The target is a metallopeptidase from Planctomycetota.

Target sequence: MRNITTAQPALDLLDTKLAEVIRLTPEHAHQNLRRVVIWVEHNAPEHPCACYHPGRQWLIENGFNPDKEKGIEIANPKNFVEWTERDQPLMVLHELAHAYHDLVLGYDHALVASCYEQAKKSGKYDEVMHVSGKPRKHYALSNDREYFAELTESYFGKNDFEPFTRGELRVFDPAGFAMIEKLWLRPPNDE

Starting binder: MNFSGFLIILVIKKISFIDDPEIRELYLKYQASKDPEERKRLTKEMEEIIGSKSGLRIHFVDDN

This is the structural model for those sequences.
């Protein structure tokens, strides 16, 4: 069967992955997750595969459409399919975790920041196994937003870095595990 | 039910991004039209065809 657009394989995969996110995450979060608009572009291969845009200022400064603010961009459909199938099966959950962090929790959320700093200072994330079979610096060390998103992947699915799973995360980073449970499993008005 | 409920904005910048002859014809008519109501109708028609194949709620956006 012929594709309708060159993005058709990405649209098919996205449909599957969005349904997966809804199955994996708690019901109270779904109305906020569904508010996130997902843009599918046909950009050059050197563009980011997928990203969440928290604000319009960066979009304007870098020549992107500011209407993508608070949305997810699939910048390269071919790379999205290839990388998702190869070693990043939870890429969609990762970007929606950014949206949840920004829209529901606030990017300045103190518990996320403190767990990130503790994890960074501990050194335990500095060299971990990657699905490629080679040790690497965990991407969670990039900043507290990436820390939250990476731990979300480990908690709900299987991440591309150790700790890969929920059980591993609980042992590896108990403070991060508890933070994910508090912030994802409890409705946000329980402050 | 496995209905996700997300809105997808599909950005088409060039006719070369469209493989389907029916959608290509609609896209060319859309690009040539100056009538806002005709442009809305053509956009909606393209969205319905694309959405029927993907199972997603599609909104079509021209990069102009």

All structures and outcomes here are computed, and none rests on a binding measurement.

Q: Design 1 makes I9V and D19E in the starting binder. I9 packs against the target's V37 and W39, and D19 pairs its backbone with target I4. What happens?

A: Predicted binding is improved, and this becomes the working design. V9 gives up V37, while E19 keeps the pairing and adds target N3, T5 and T6. Glutamate's longer reach may explain the gain, though neither change is tested alone.

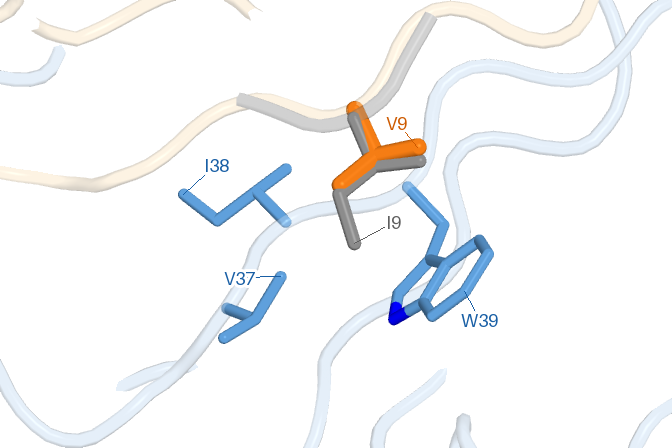
I9V beside target V37, I38 and W39, with the old side chain gray, the new one orange and target residues blue. Here and below, any dashes link polar atoms that lie close in one sampled model; a bond that most other predictions lack is treated as absent in the text.

Q: Design 2 adds L7K and K13R to the working design. L7 rests on target V37, and K13 forms a salt bridge with target E41 and a hydrogen bond with N43. How does it fare?

A: Predicted binding is greatly reduced, so both changes are dropped. R13 keeps the bridge but loses N43 and nears the target's positive K68. K7 loses V37, probably because charged lysine suits that nonpolar surface poorly.

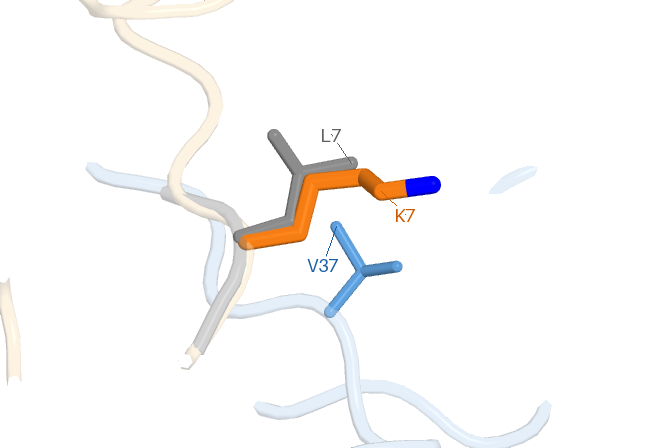
L7K beside target V37.

Q: Design 3 tries F6K, K13T and E19Y. F6 sits among target L18, I22, L33, R34 and L96, K13 bridges to E41, and E19 lies along N3, T5 and T6. What follows?

A: Predicted binding is sharply reduced, and no reliable pose emerges. Placing a charge in a largely hydrophobic pocket is a plausible cause, but the other changes may contribute.

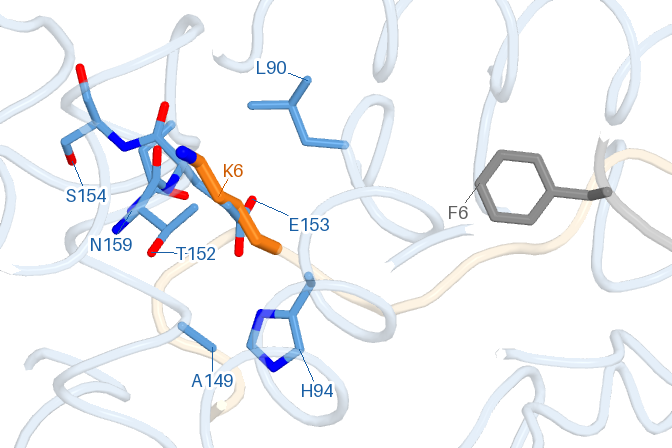
F6K overlaid on the earlier pose, with target residues including L90, H94 and E153.

Q: Design 4 carries N2D and V9E. N2 grazes target D15, and V9 leans on target W39. What is the effect?

A: Predicted binding is reduced. E9 still touches W39, but D2 brings its negative charge near target D15, which may repel it. Binder I8 also loses target L14.

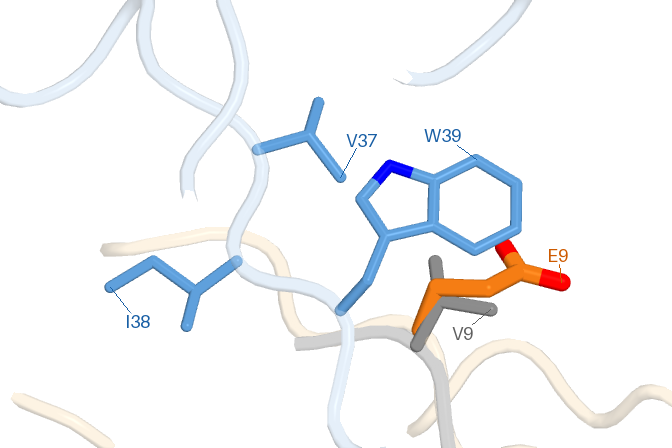
V9E beside target V37, I38 and W39.

Q: Design 5 combines F6I, I8T and V9T. F6 occupies the target's pocket, I8 touches target L14 and I38, and V9 meets W39. What is the result?

A: Predicted binding is heavily reduced, with no dependable pose. Losing the ring and making the strand more polar probably sacrifices hydrophobic packing.

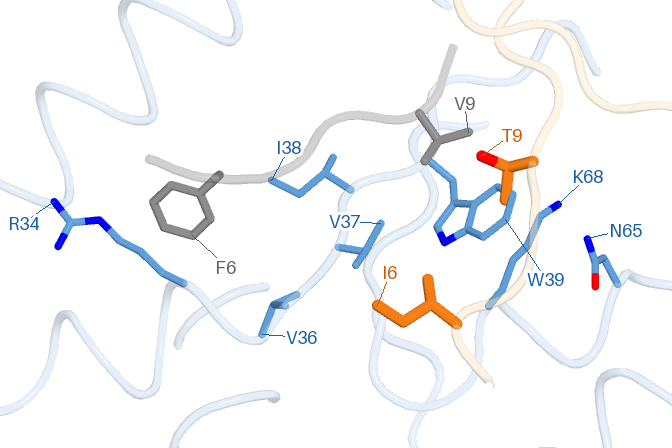
F6I and V9T on the earlier pose, near target R34, V37, I38 and W39.

Q: Design 6 makes E19Y and I23Y. E19 contacts target N3, T5 and T6, while I23 has no lasting target contact. How does it compare?

A: Predicted binding is much reduced, and the binder's placement is uncertain. A bulky ring may fit poorly at 19, or Y23 may disturb the binder's own helix.

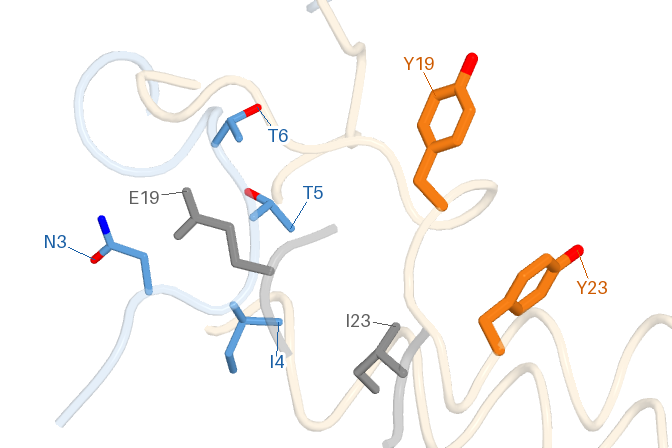
E19Y and I23Y on the earlier pose, near target N3 to T6.

Q: Design 7 pairs E19F with D20T. Both original residues lie against the target's N-terminal stretch, D20 touching I4. What happens?

A: Again predicted binding is greatly reduced, without a trustworthy pose. Every design with a ring at 19 has fared this way, suggesting a poor fit, though other changes always accompany it.

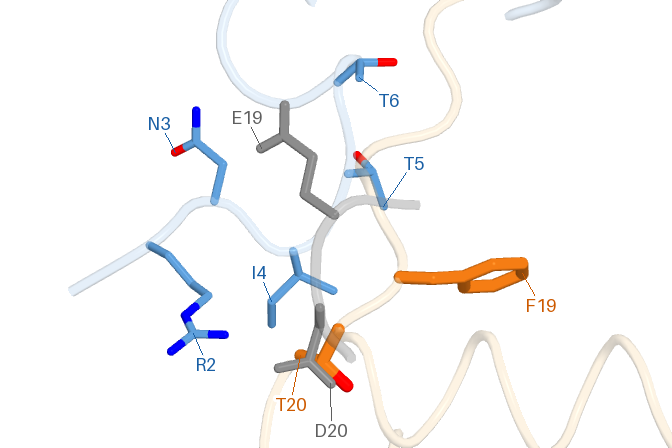
E19F and D20T on the earlier pose, near target R2 to T6.

Q: Design 8 tries F6L and V9S. F6 reaches into the pocket by target L33 and L96, and V9 touches target W39. What is the outcome?

A: Predicted binding is steeply reduced, and no pose is convincing. Leucine is hydrophobic but may underfill the pocket, and small serine may cover less of W39.

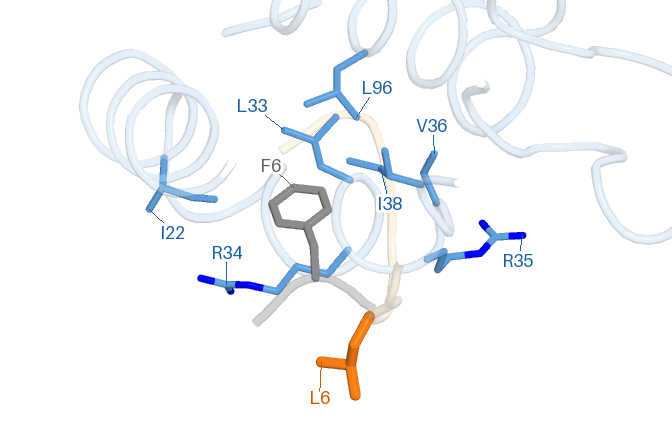
F6L on the earlier pose, among target I22, L33, R34 and L96.

Q: Design 9 makes K13R and F17E. K13 bridges to target E41, while F17 touches target H42 and pairs its backbone with T6. How does it fare?

A: Predicted binding is improved, making this the working design. R13 keeps the bridge, though near target K68, and E17 retains both contacts. Binder L10 gains target H42. The contacts do not clearly explain the gain, but arginine's presence here points to L7K as design 2's likelier problem.

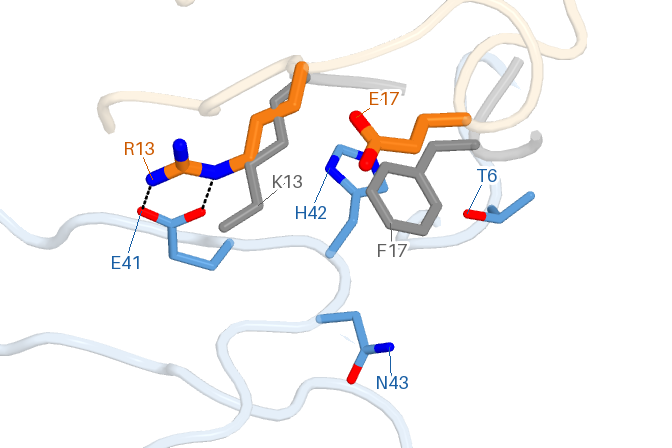
F17E and K13R near target T6, E41, H42 and N43.

Q: Design 10 introduces L7V, V11S and I50F. L7 rests on target V37, V11 on W39 and E41, and I50 on I4. What follows?

A: Predicted binding is improved, and all three changes join the working design. V7 keeps V37. S11 gives up W39 but hydrogen-bonds to E41, and F50 spans target I4 and L11. A polar partner for glutamate and broader hydrophobic coverage may both help.

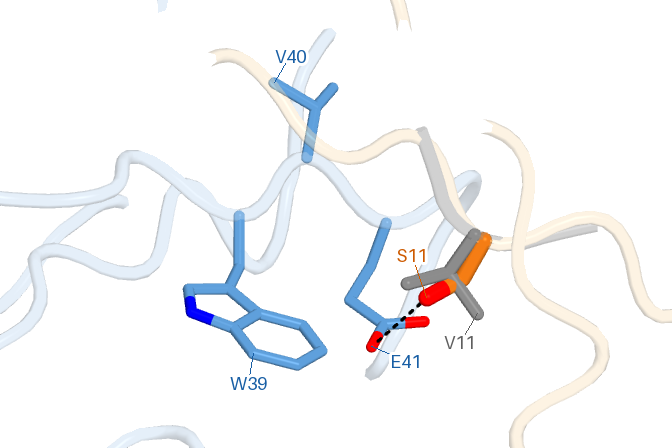
V11S beside target W39, V40 and E41.

Q: Design 11 tries M1H and I18T. M1 only brushes target D15, and I18 skims I4 and T5. What is the effect?

A: Predicted binding is reduced. H1's backbone hydrogen-bonds to target D15, and T18 bonds to the backbone of I4. However, binder S11 loses its bonds to target E41 and H42, which may outweigh those gains.

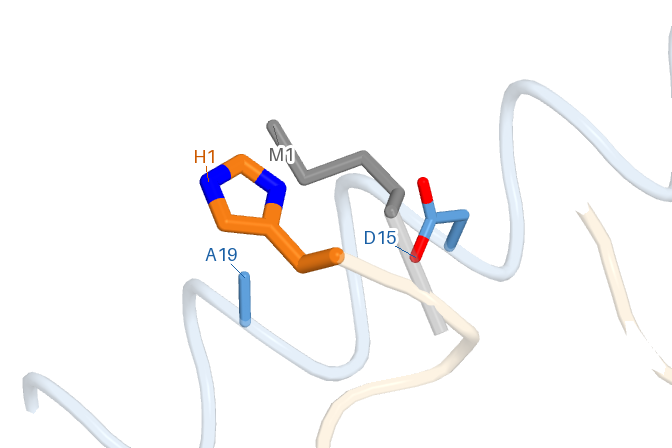
M1H near target D15 and A19.

Q: Design 12 combines S4L, F6M and V7I. S4 touches target L18 and hydrogen-bonds to A19's backbone, F6 fills the pocket, and V7 meets V37. What results?

A: This lowers predicted binding. I7 keeps V37, and L4 trades the A19 bond for packing on A19 and I22. M6 reaches target V36 and I38 but loses I22, L33 and L96, suggesting that a flexible chain fills the pocket less well than the ring.

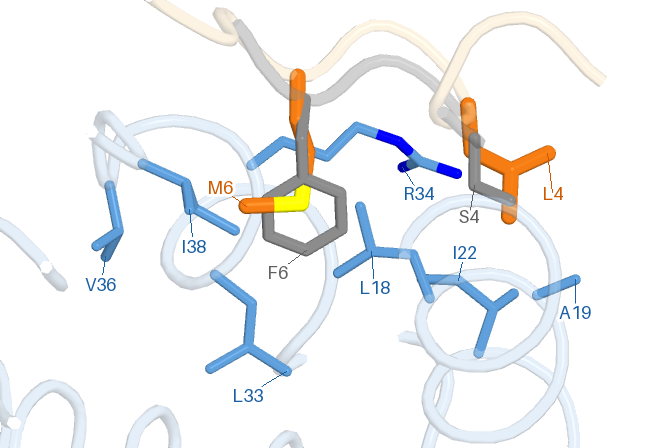
F6M and S4L among target L18, A19, I22, L33 and R34.

Q: Design 13 makes F3Y and V9N. F3 covers the target helix at L11, L14, D15 and L18, and V9 touches W39. How does it compare?

A: Predicted binding is essentially unchanged, and the working design stays. Y3 keeps those contacts and adds a hydrogen bond to L11's backbone. N9 preserves W39 and the backbone pairing with target I38 and V40, so this position seems to tolerate some polarity.

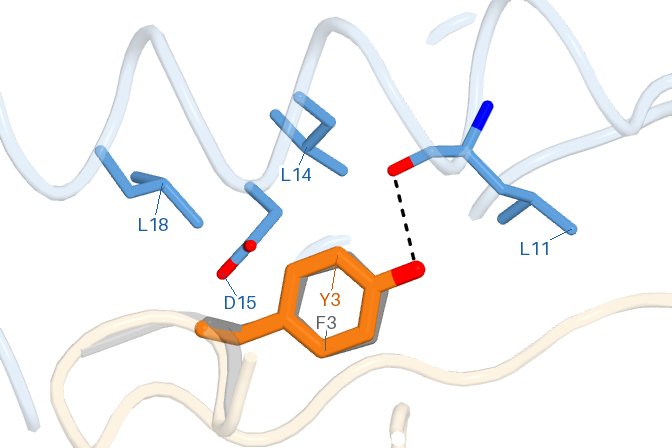
F3Y against target L11, L14, D15 and L18.

Q: Design 14 carries F3M and D20W. F3 lies on that same helix, and D20 packs and pairs with target I4. What happens?

A: Predicted binding is greatly reduced. M3 keeps the same partners and W20 adds target R2, but binder L10, F50 and L56 lose target H42, L11 and D15, respectively. Bulky tryptophan or the missing ring at 3 may shift the fit.

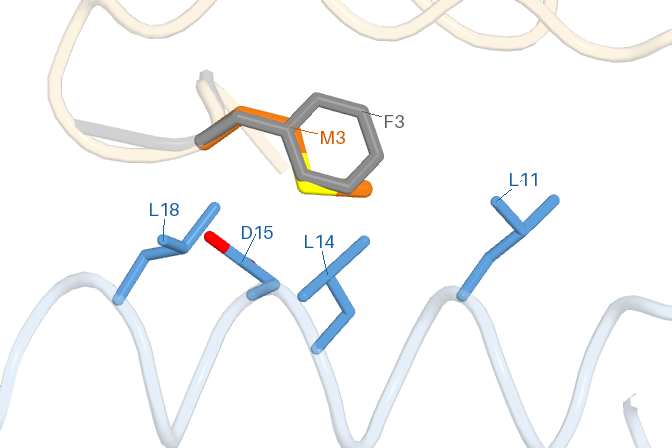
F3M against target L11, L14, D15 and L18.

Q: Design 15 tries F6R, R13Y and E17K. F6 occupies the pocket, R13 bridges to target E41, and E17 contacts T6 and H42. What is the outcome?

A: Predicted binding is severely reduced, leaving no credible pose. Arginine likely suits the pocket poorly, especially beside the target's positive R34, and tyrosine cannot form the salt bridge.

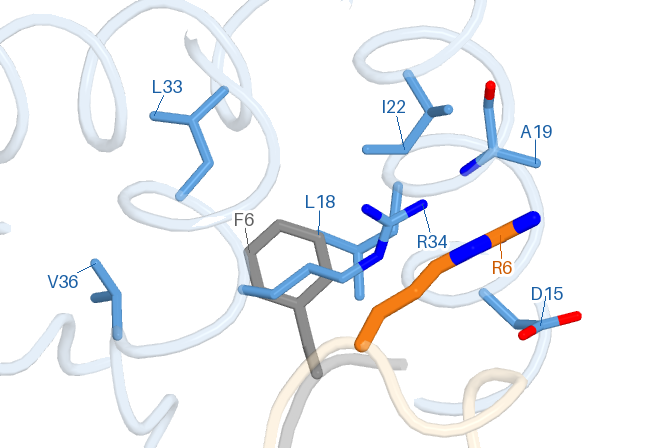
F6R on the earlier pose, among target L18, I22, L33 and R34.

Q: Design 16 makes V9I, E17L and E19N. V9 touches target W39, E17 meets T6 and H42, and E19 lies along N3, T5 and T6. How does it fare?

A: Predicted binding is strongly reduced. I9 regains V37 and L17 keeps its contacts. The shorter N19 hydrogen-bonds to N3 but no longer packs along that stretch, which may matter, as may removing two negative charges.

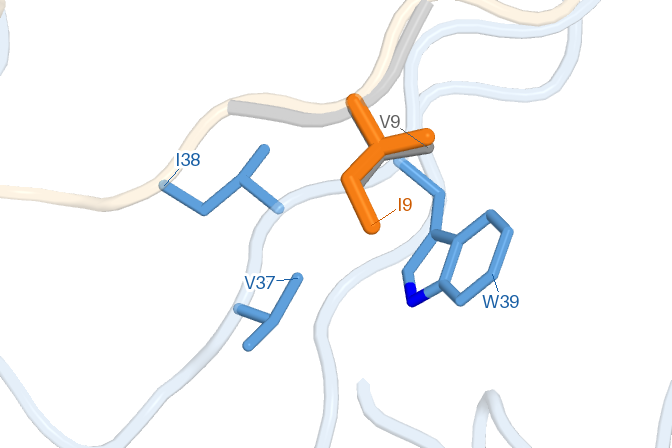
V9I beside target V37, I38 and W39.

Design 10 is the best overall, carrying L7V, I9V, V11S, K13R, F17E, D19E and I50F. Its modelled interface is confident, and its predicted binding is greatly improved over the start.

Final binder: MNFSGFVIVLSIRKISEIEDPEIRELYLKYQASKDPEERKRLTKEMEEIFGSKSGLRIHFVDDN

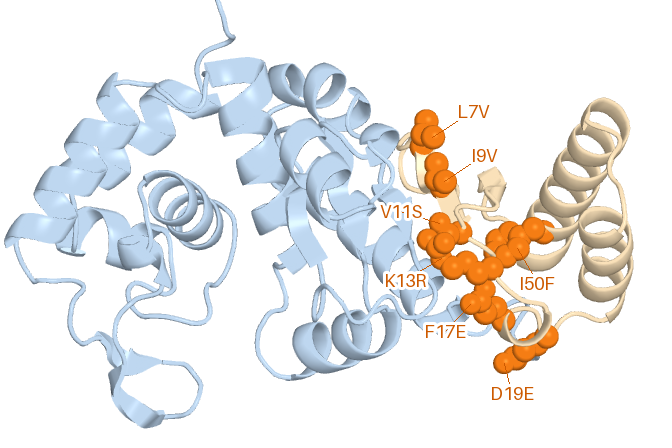
The final complex, with the target pale blue, the binder pale orange and changed side chains as orange spheres.

The predictions favor a binder strand at positions 7 to 11 that pairs with the target's backbone at I38 and V40. Its side chains are hydrophobic at 7, 8 and 10, with valine at 9, where asparagine also seems tolerated, and serine at 11 facing target E41. They favor phenylalanine at 6 in the pocket lined by target L18, I22, L33 and L96, an aromatic ring at 3 on the helix, and phenylalanine at 50 across target I4 and L11. A positive residue at 13 bridges to target E41, while glutamates at 17 and 19 follow the target's N-terminal stretch.

Because changes always come in groups, individual effects remain inferences. Still, the predictions argue against replacing F6, putting lysine at 7, placing bulky rings at 19 or 20, and bringing an acidic side chain close to target D15.